Side-chain replacements in a minibinder against a DivIVA domain protein

The target was a DivIVA domain-containing protein from Bifidobacterium.

Target sequence: MDTLTAEKVRNQVFKLTFFNEGYRIDDVDSLLDKIAESLAAWETHHPESVTVTSDMLVPSQLPVARFRETYNKESVDAFIEEAREALAFYENYRYR

Starting minibinder sequence: SKGYEKMSYRAKKRLKELFEKLDEMGEEYGDDMKKKVKRAKKAHNLLVDGKVEAAKKIYLEIKEEIKDDPKLEKPKLYFKEFLERKIEEAQ

Predicted starting complex, target first:
Amino acid sequence: MDTLTAEKVRNQVFKLTFFNEGYRIDDVDSLLDKIAESLAAWETHHPESVTVTSDMLVPSQLPVARFRETYNKESVDAFIEEAREALAFYENYRYR
Amino acid sequence: SKGYEKMSYRAKKRLKELFEKLDEMGEEYGDDMKKKVKRAKKAHNLLVDGKVEAAKKIYLEIKEEIKDDPKLEKPKLYFKEFLERKIEEAQ
Repeated sequence: MDTLTAEKVRNQVFKLTFFNEGYRIDDVDSLLDKIAESLAAWETHHPESVTVTSDMLVPSQLPVARFRETYNKESVDAFIEEAREALAFYENYRYR
Repeated sequence: SKGYEKMSYRAKKRLKELFEKLDEMGEEYGDDMKKKVKRAKKAHNLLVDGKVEAAKKIYLEIKEEIKDDPKLEKPKLYFKEFLERKIEEAQ
């Protein structure tokens, strides 16, 4: 219950916005796919296949846009923090 | 549909969310806009199935119908992002 899974990341969607600031859908989906691949690597005991680490999850690196189809910024930021915590958990407890 | 069947779970959920946003616009602007929303959804479904020219025809019809109405600035932005951009990406 405490650790975000690869499957949950693959299935995650966020509220859409047009007129408030948000992150471009393609940018978020691409990041989520990479996070899911790394979580799956941990889950299947293949840490050598991990490509995204907890240190790499800085939401401020995603471009912000208005007046186009985007994901709600606050929702994405909160989810990325959950993903960072999940990766950090594996990095600190499962690395042997 | 064949295109829909090949979509990932996330893409399918996102399509549902996009159609809900179109419905909200239809409710905001009344019955004539609801009809345009229905046509926009049809165009998007055609696009998912790879029928780019059919989708483009519908979008151009909607664009012509709303182009000169200053009260429809928000719908113009919505249809442009929702259909025009996706048609361009499919070509």

Every structure and every change in binding described here was computed, not measured.

1. The R14V candidate was predicted to bind less tightly than the starting design, the first incumbent. On binder helix 2, R14 had rested against target I25 and Y71 and formed a salt bridge with target D29. With valine there, the binder could not be placed reliably. A short, uncharged side chain probably offered neither the reach nor the charge for this site.

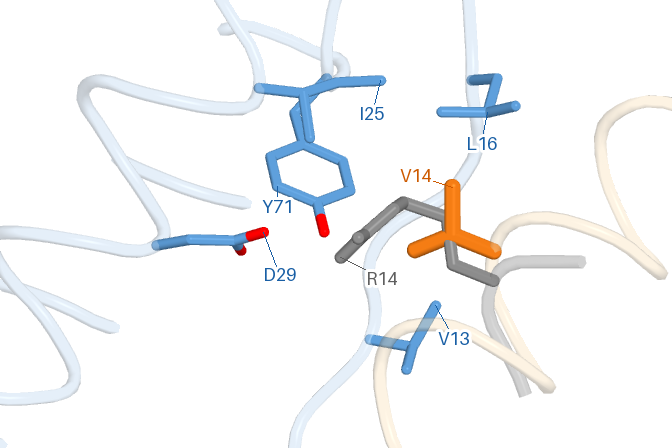
R14V beside target I25, D29 and Y71, with the old side chain in gray, the new one in orange and target residues in blue. The close-ups each come from a single predicted structure, whose polar contacts are dashed; some don't hold up in repeat predictions, and the text doesn't count them.

2. With K13E, the modelled complex seemed about as tightly bound, and the incumbent stayed. Lysine and glutamate at this helix 2 position both leaned on target V13, suggesting that the carbon stem mattered more than the charge at its tip. Elsewhere, binder E81 traded its contacts with target R68 and E69 for one with F67.

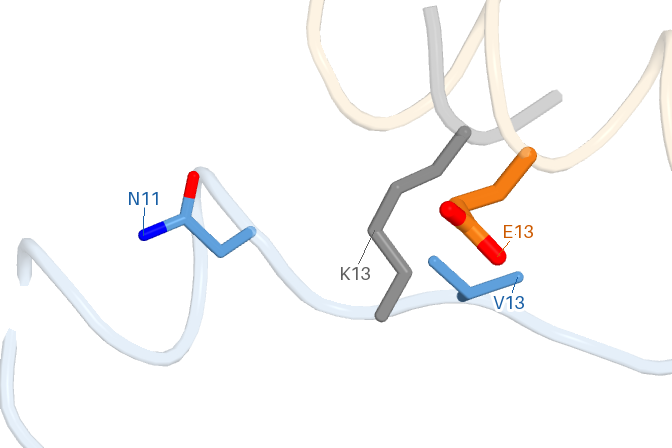
K13E beside target N11 and V13.

3. The pair R10A and R85Q underperformed the incumbent in the prediction. Binder R10, on helix 2, had made salt bridges to target D29 and D33, lain against V13 and L32, and hydrogen-bonded to the backbone of the target's own R10. Binder R85, on helix 5, had sat near the like charges of target R24 and R68. No dependable binding arrangement emerged. Losing binder R10's network was the likelier cause, though the two replacements were not separated.

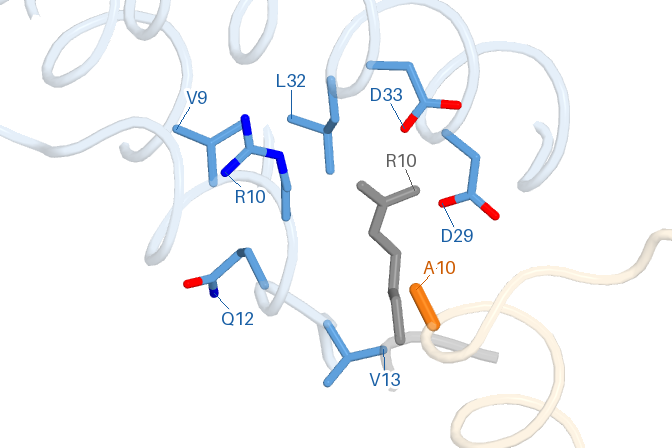
R10A, laid onto the earlier design's pose, among target R10, V13, D29, L32 and D33.

4. Once Y78I was made, the binder was expected to bind the target worse. Y78, on helix 5, had touched F18 in a target loop, whereas the isoleucine candidate's position on the target was uncertain. Hydrophobicity alone was apparently not enough. Isoleucine branches right next to the backbone, which may have suited this helical site poorly.

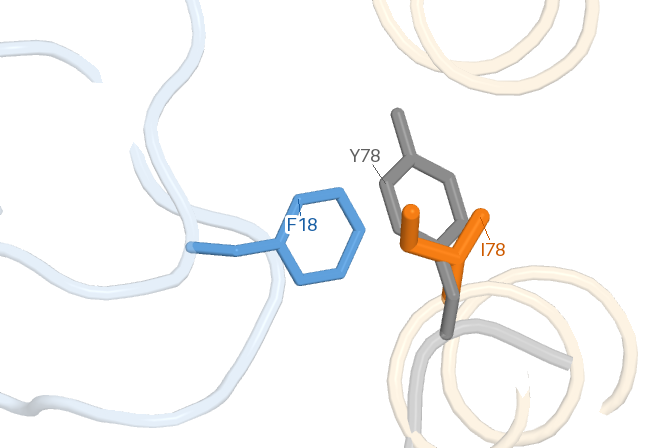
Y78I, laid onto the earlier design's pose, beside target F18.

5. Upon Y9H, the complex was predicted to form less readily. Y9, on helix 2, had lain against target N11. Histidine's smaller, more polar ring may have covered that surface less well, but the modelled complex was too uncertain to show what it touched.

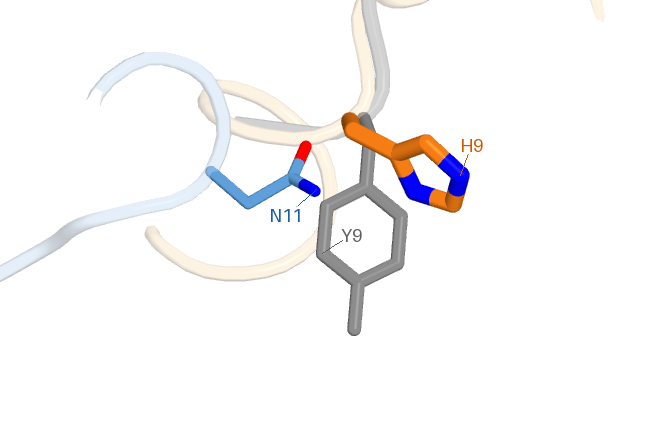
Y9H beside target N11.

6. Computed binding by the candidate carrying R85K and K86Y trailed that of the incumbent. Of these helix 5 replacements, the first kept a positive charge where R85 had neared target R24 and R68, and the second removed the lysine that paired with target E69. The candidate found no convincing placement. The missing salt bridge was a plausible cause, but either replacement could have contributed.

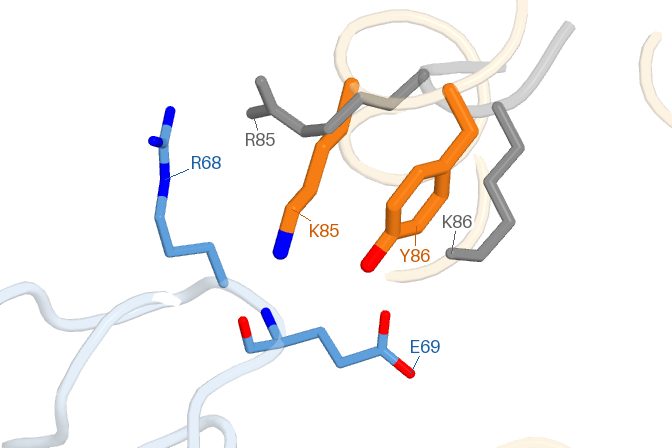
R85K and K86Y, laid onto the earlier design's pose, beside target R68 and E69.

7. The complex between the target and the F82K candidate was predicted to hold together less tightly than the incumbent's. F82, on helix 5, had only grazed target E69, and the lysine version gave no trustworthy arrangement, so the contacts did not explain the loss. Perhaps the ring supported the binder's own packing, or a charge was unwelcome there.

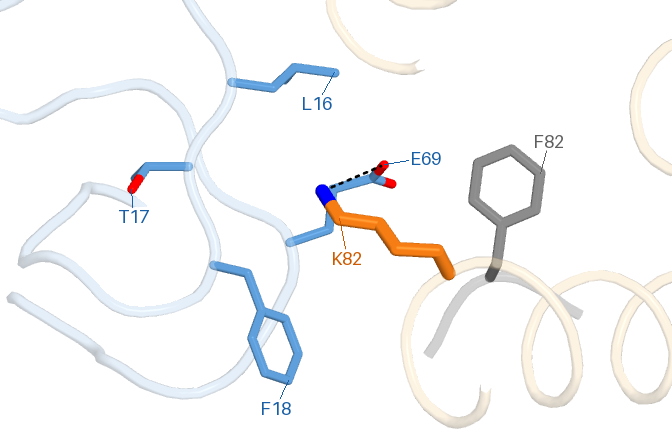
F82K near target L16, T17, F18 and E69.

8. With E17Q, the modelled complex seemed more tightly bound, and this candidate became the incumbent. E17, on helix 2, had simply rested on target L16. Glutamine kept that contact, added one with target K15, and hydrogen-bonded to the backbone of target F14 and L16. Unlike a charged glutamate, its amide can both donate and accept hydrogen bonds, a good match for exposed loop backbone. That apparently outweighed the loss of binder R10's salt bridge to target D33 and binder E81's hydrogen bond to target E69.

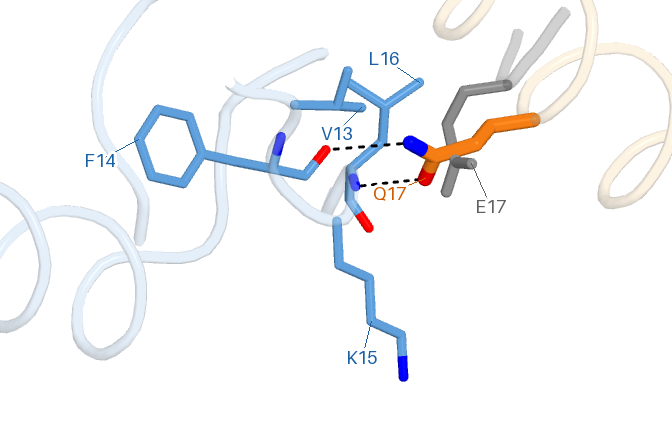
E17Q alongside target V13, F14, K15 and L16.

9. The replacement E81I outperformed the incumbent by a wide predicted margin and was carried forward with Q17. In the incumbent, E81 on helix 5 had packed only against target F18. Isoleucine nestled among target F18, F67, R68 and E69. A nonpolar side chain probably suited these aromatic rings and side-chain stems far better than an acid did, especially near the negative E69. Among other shifts, binder R10 regained its salt bridge to target D33, and binder L18 met target L16 as binder K21 left it.

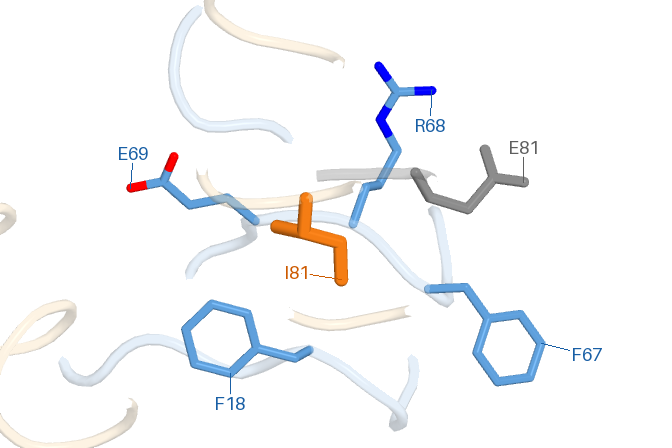
E81I among target F18, F67, R68 and E69, with the old binder laid onto the new pose.

10. With Y78L added, the binder was expected to bind better, making this the new incumbent. Leucine touched target F18 and F19, just as tyrosine had in the previous incumbent, so the contacts alone did not account for the gain. Leucine favors helices and branches farther from the backbone than isoleucine, which might explain the contrast with Y78I, although that replacement was made in the starting design.

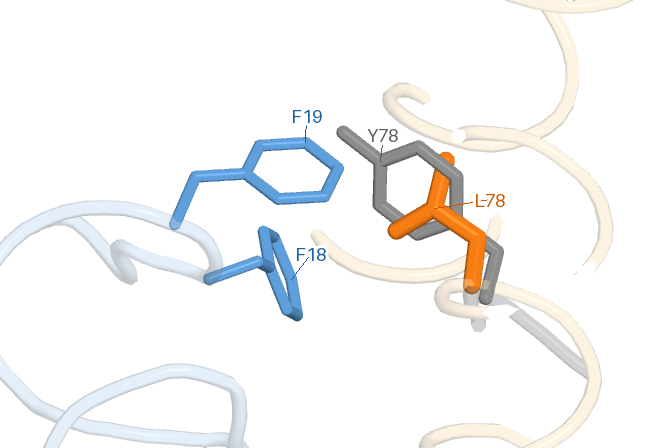
Y78L beside target F18 and F19.

11. Upon Y9T and L18V together, the complex was predicted to form about as readily, and the incumbent was retained. Both helix 2 side chains shrank. T9 only brushed target N11, where tyrosine had packed. Binder L18 had lain against target L16, F18 and E69, while valine scarcely reached L16 and E69. Either those contacts mattered little, or the two replacements offset each other.

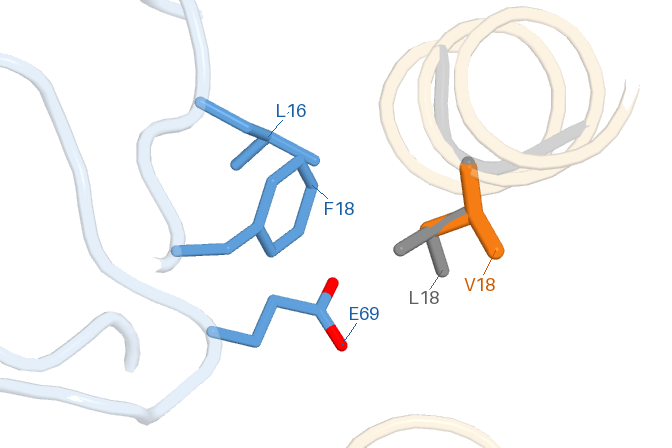
L18V near target L16, F18 and E69.

12. Predicted binding by the candidate with R10W and K74L fell far behind that of the incumbent. Binder R10 had hydrogen-bonded to the backbone of target V9, R10 and Q12 and paired with D29 and D33, while K74 on helix 5 had leaned on target F19. The candidate could not be positioned with confidence. Bulky, neutral tryptophan cannot reproduce arginine's polar network, which made it the main suspect, though K74L may have shared the blame.

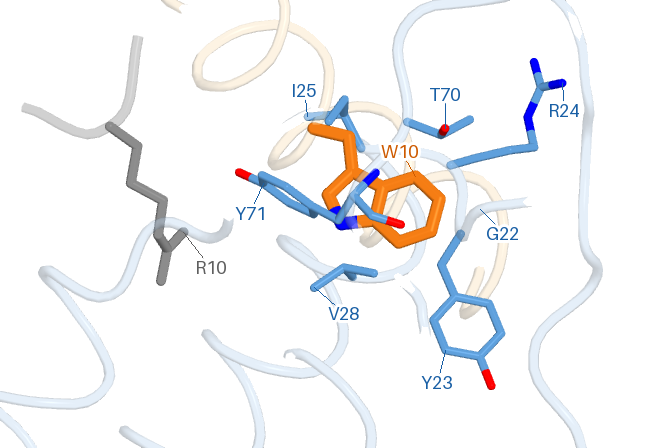
R10W, laid onto the earlier design's pose, near target Y23, R24, I25 and Y71.

13. The R85H candidate was predicted to bind about as tightly as the incumbent and was not adopted. Binder R85 had hydrogen-bonded to the backbone of target F67 while sitting near the positive target R68. Histidine made only glancing contact with F67. Giving up a hydrogen bond and easing a repulsion may have roughly cancelled out.

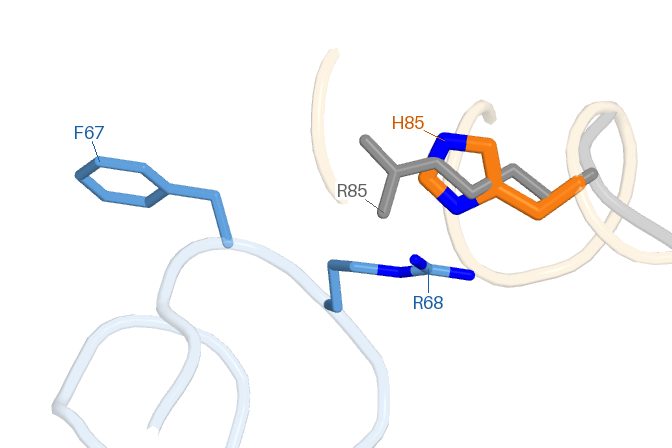
R85H beside target F67 and R68.

14. With L78R, the modelled complex seemed much more loosely bound. Leucine had contacted both target F18 and F19, but arginine kept only F19. Binder L18 also came away from target L16 and F18. A long, charged side chain was probably a poor partner for this aromatic patch and unsettled the packing around it.

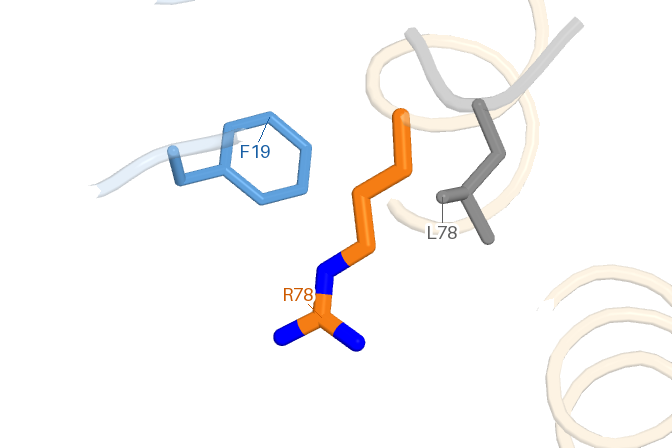
L78R beside target F19, with the old binder laid onto the new pose.

15. The replacement Q17W greatly underperformed the incumbent in the prediction. Tryptophan still rested on target L16, but glutamine's hydrogen bonds to the backbone of target F14 and L16 vanished, as did binder L18's contact with target E69. Glutamate, glutamine and tryptophan all touched L16, so glutamine's advantage most likely lay in those hydrogen bonds.

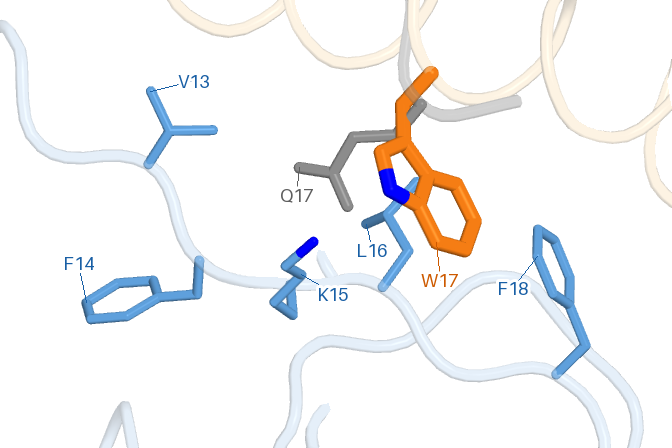
Q17W alongside target F14, K15, L16 and F18.

16. Once I81N and K86N were made, the binder was expected to bind far worse. Where I81 had fitted among target F18, F67, R68 and E69, asparagine met only R68. N86 lost lysine's salt bridge to target E69 and found no lasting partner. The result agreed with a preference for a nonpolar residue at binder position 81, but the cost could not be divided between the replacements.

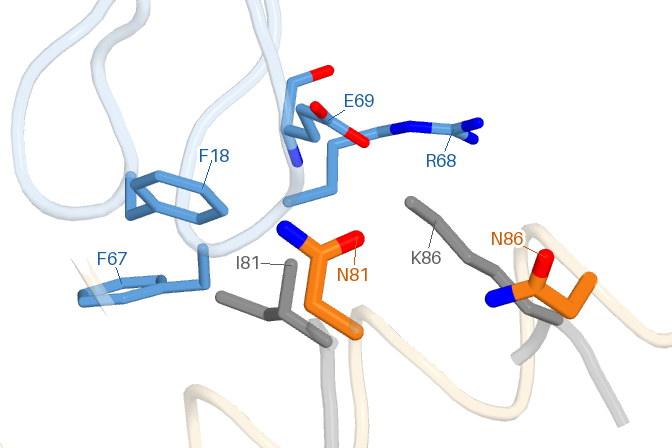
I81N and K86N near target F18, F67, R68 and E69.

17. Upon L18V and R85H together, the complex was predicted to form more readily, and both were kept. V18 gave up leucine's packing and only skimmed target L16 and E69. H85 lost arginine's hydrogen bond to target F67 but settled against R68, presumably with less repulsion. Binder Y9 gained target V13, while binder R10 let go of target L32 and D33. R85H alone had changed little, as had L18V paired with Y9T, so the benefit may have depended on the combination. The contacts did not clearly explain it.

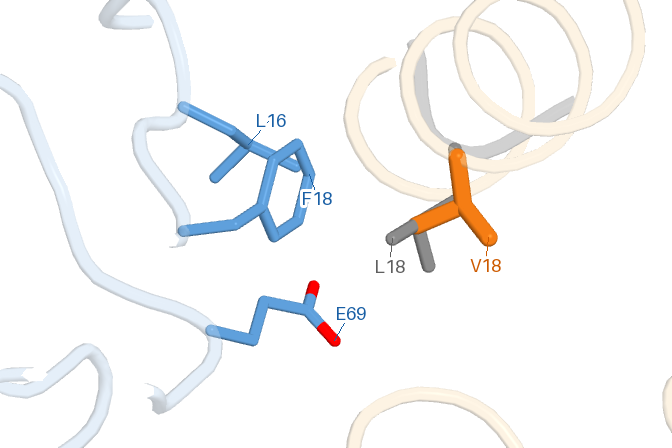
L18V beside target L16, F18 and E69.

That last candidate was the best overall. It carried E17Q, L18V, Y78L, E81I and R85H, had a confidently modelled interface, and was predicted to bind far better than the starting design.

Final minibinder sequence: SKGYEKMSYRAKKRLKQVFEKLDEMGEEYGDDMKKKVKRAKKAHNLLVDGKVEAAKKIYLEIKEEIKDDPKLEKPKLLFKIFLEHKIEEAQ

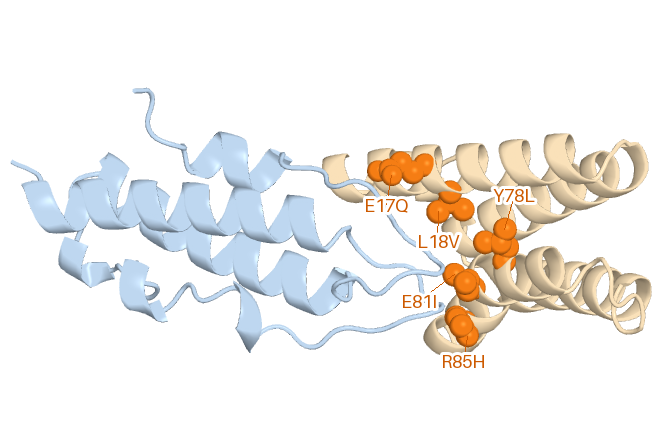
The whole final complex, with the target in pale blue, the binder in pale orange and side chains that differ from the start as orange spheres.

On binder helix 2, the predictions favored well-matched polar groups. Position 17 did best with glutamine, whose amide paired with the backbone of target F14 and L16. Arginine was favored at 14 and probably at 10, which was only ever replaced alongside another residue. Both formed salt bridges with target D29 while packing against nearby hydrophobic side chains. Binder position 9 preferred tyrosine to histidine, position 13 accepted either charge, and valine was enough at 18.

On binder helix 5, the predictions favored nonpolar side chains facing target F18, F19 and F67: isoleucine at 81 above all, leucine at 78 and phenylalanine at 82. Next to that patch, the best design set H85 against target R68 and kept K86 paired with target E69. The predictions argued against charged side chains at binder positions 78, 81 and 82, against isoleucine at 78, and against trading the hydrogen bonds and salt bridges at 10, 14 and 17 for hydrophobic side chains, whether small or large.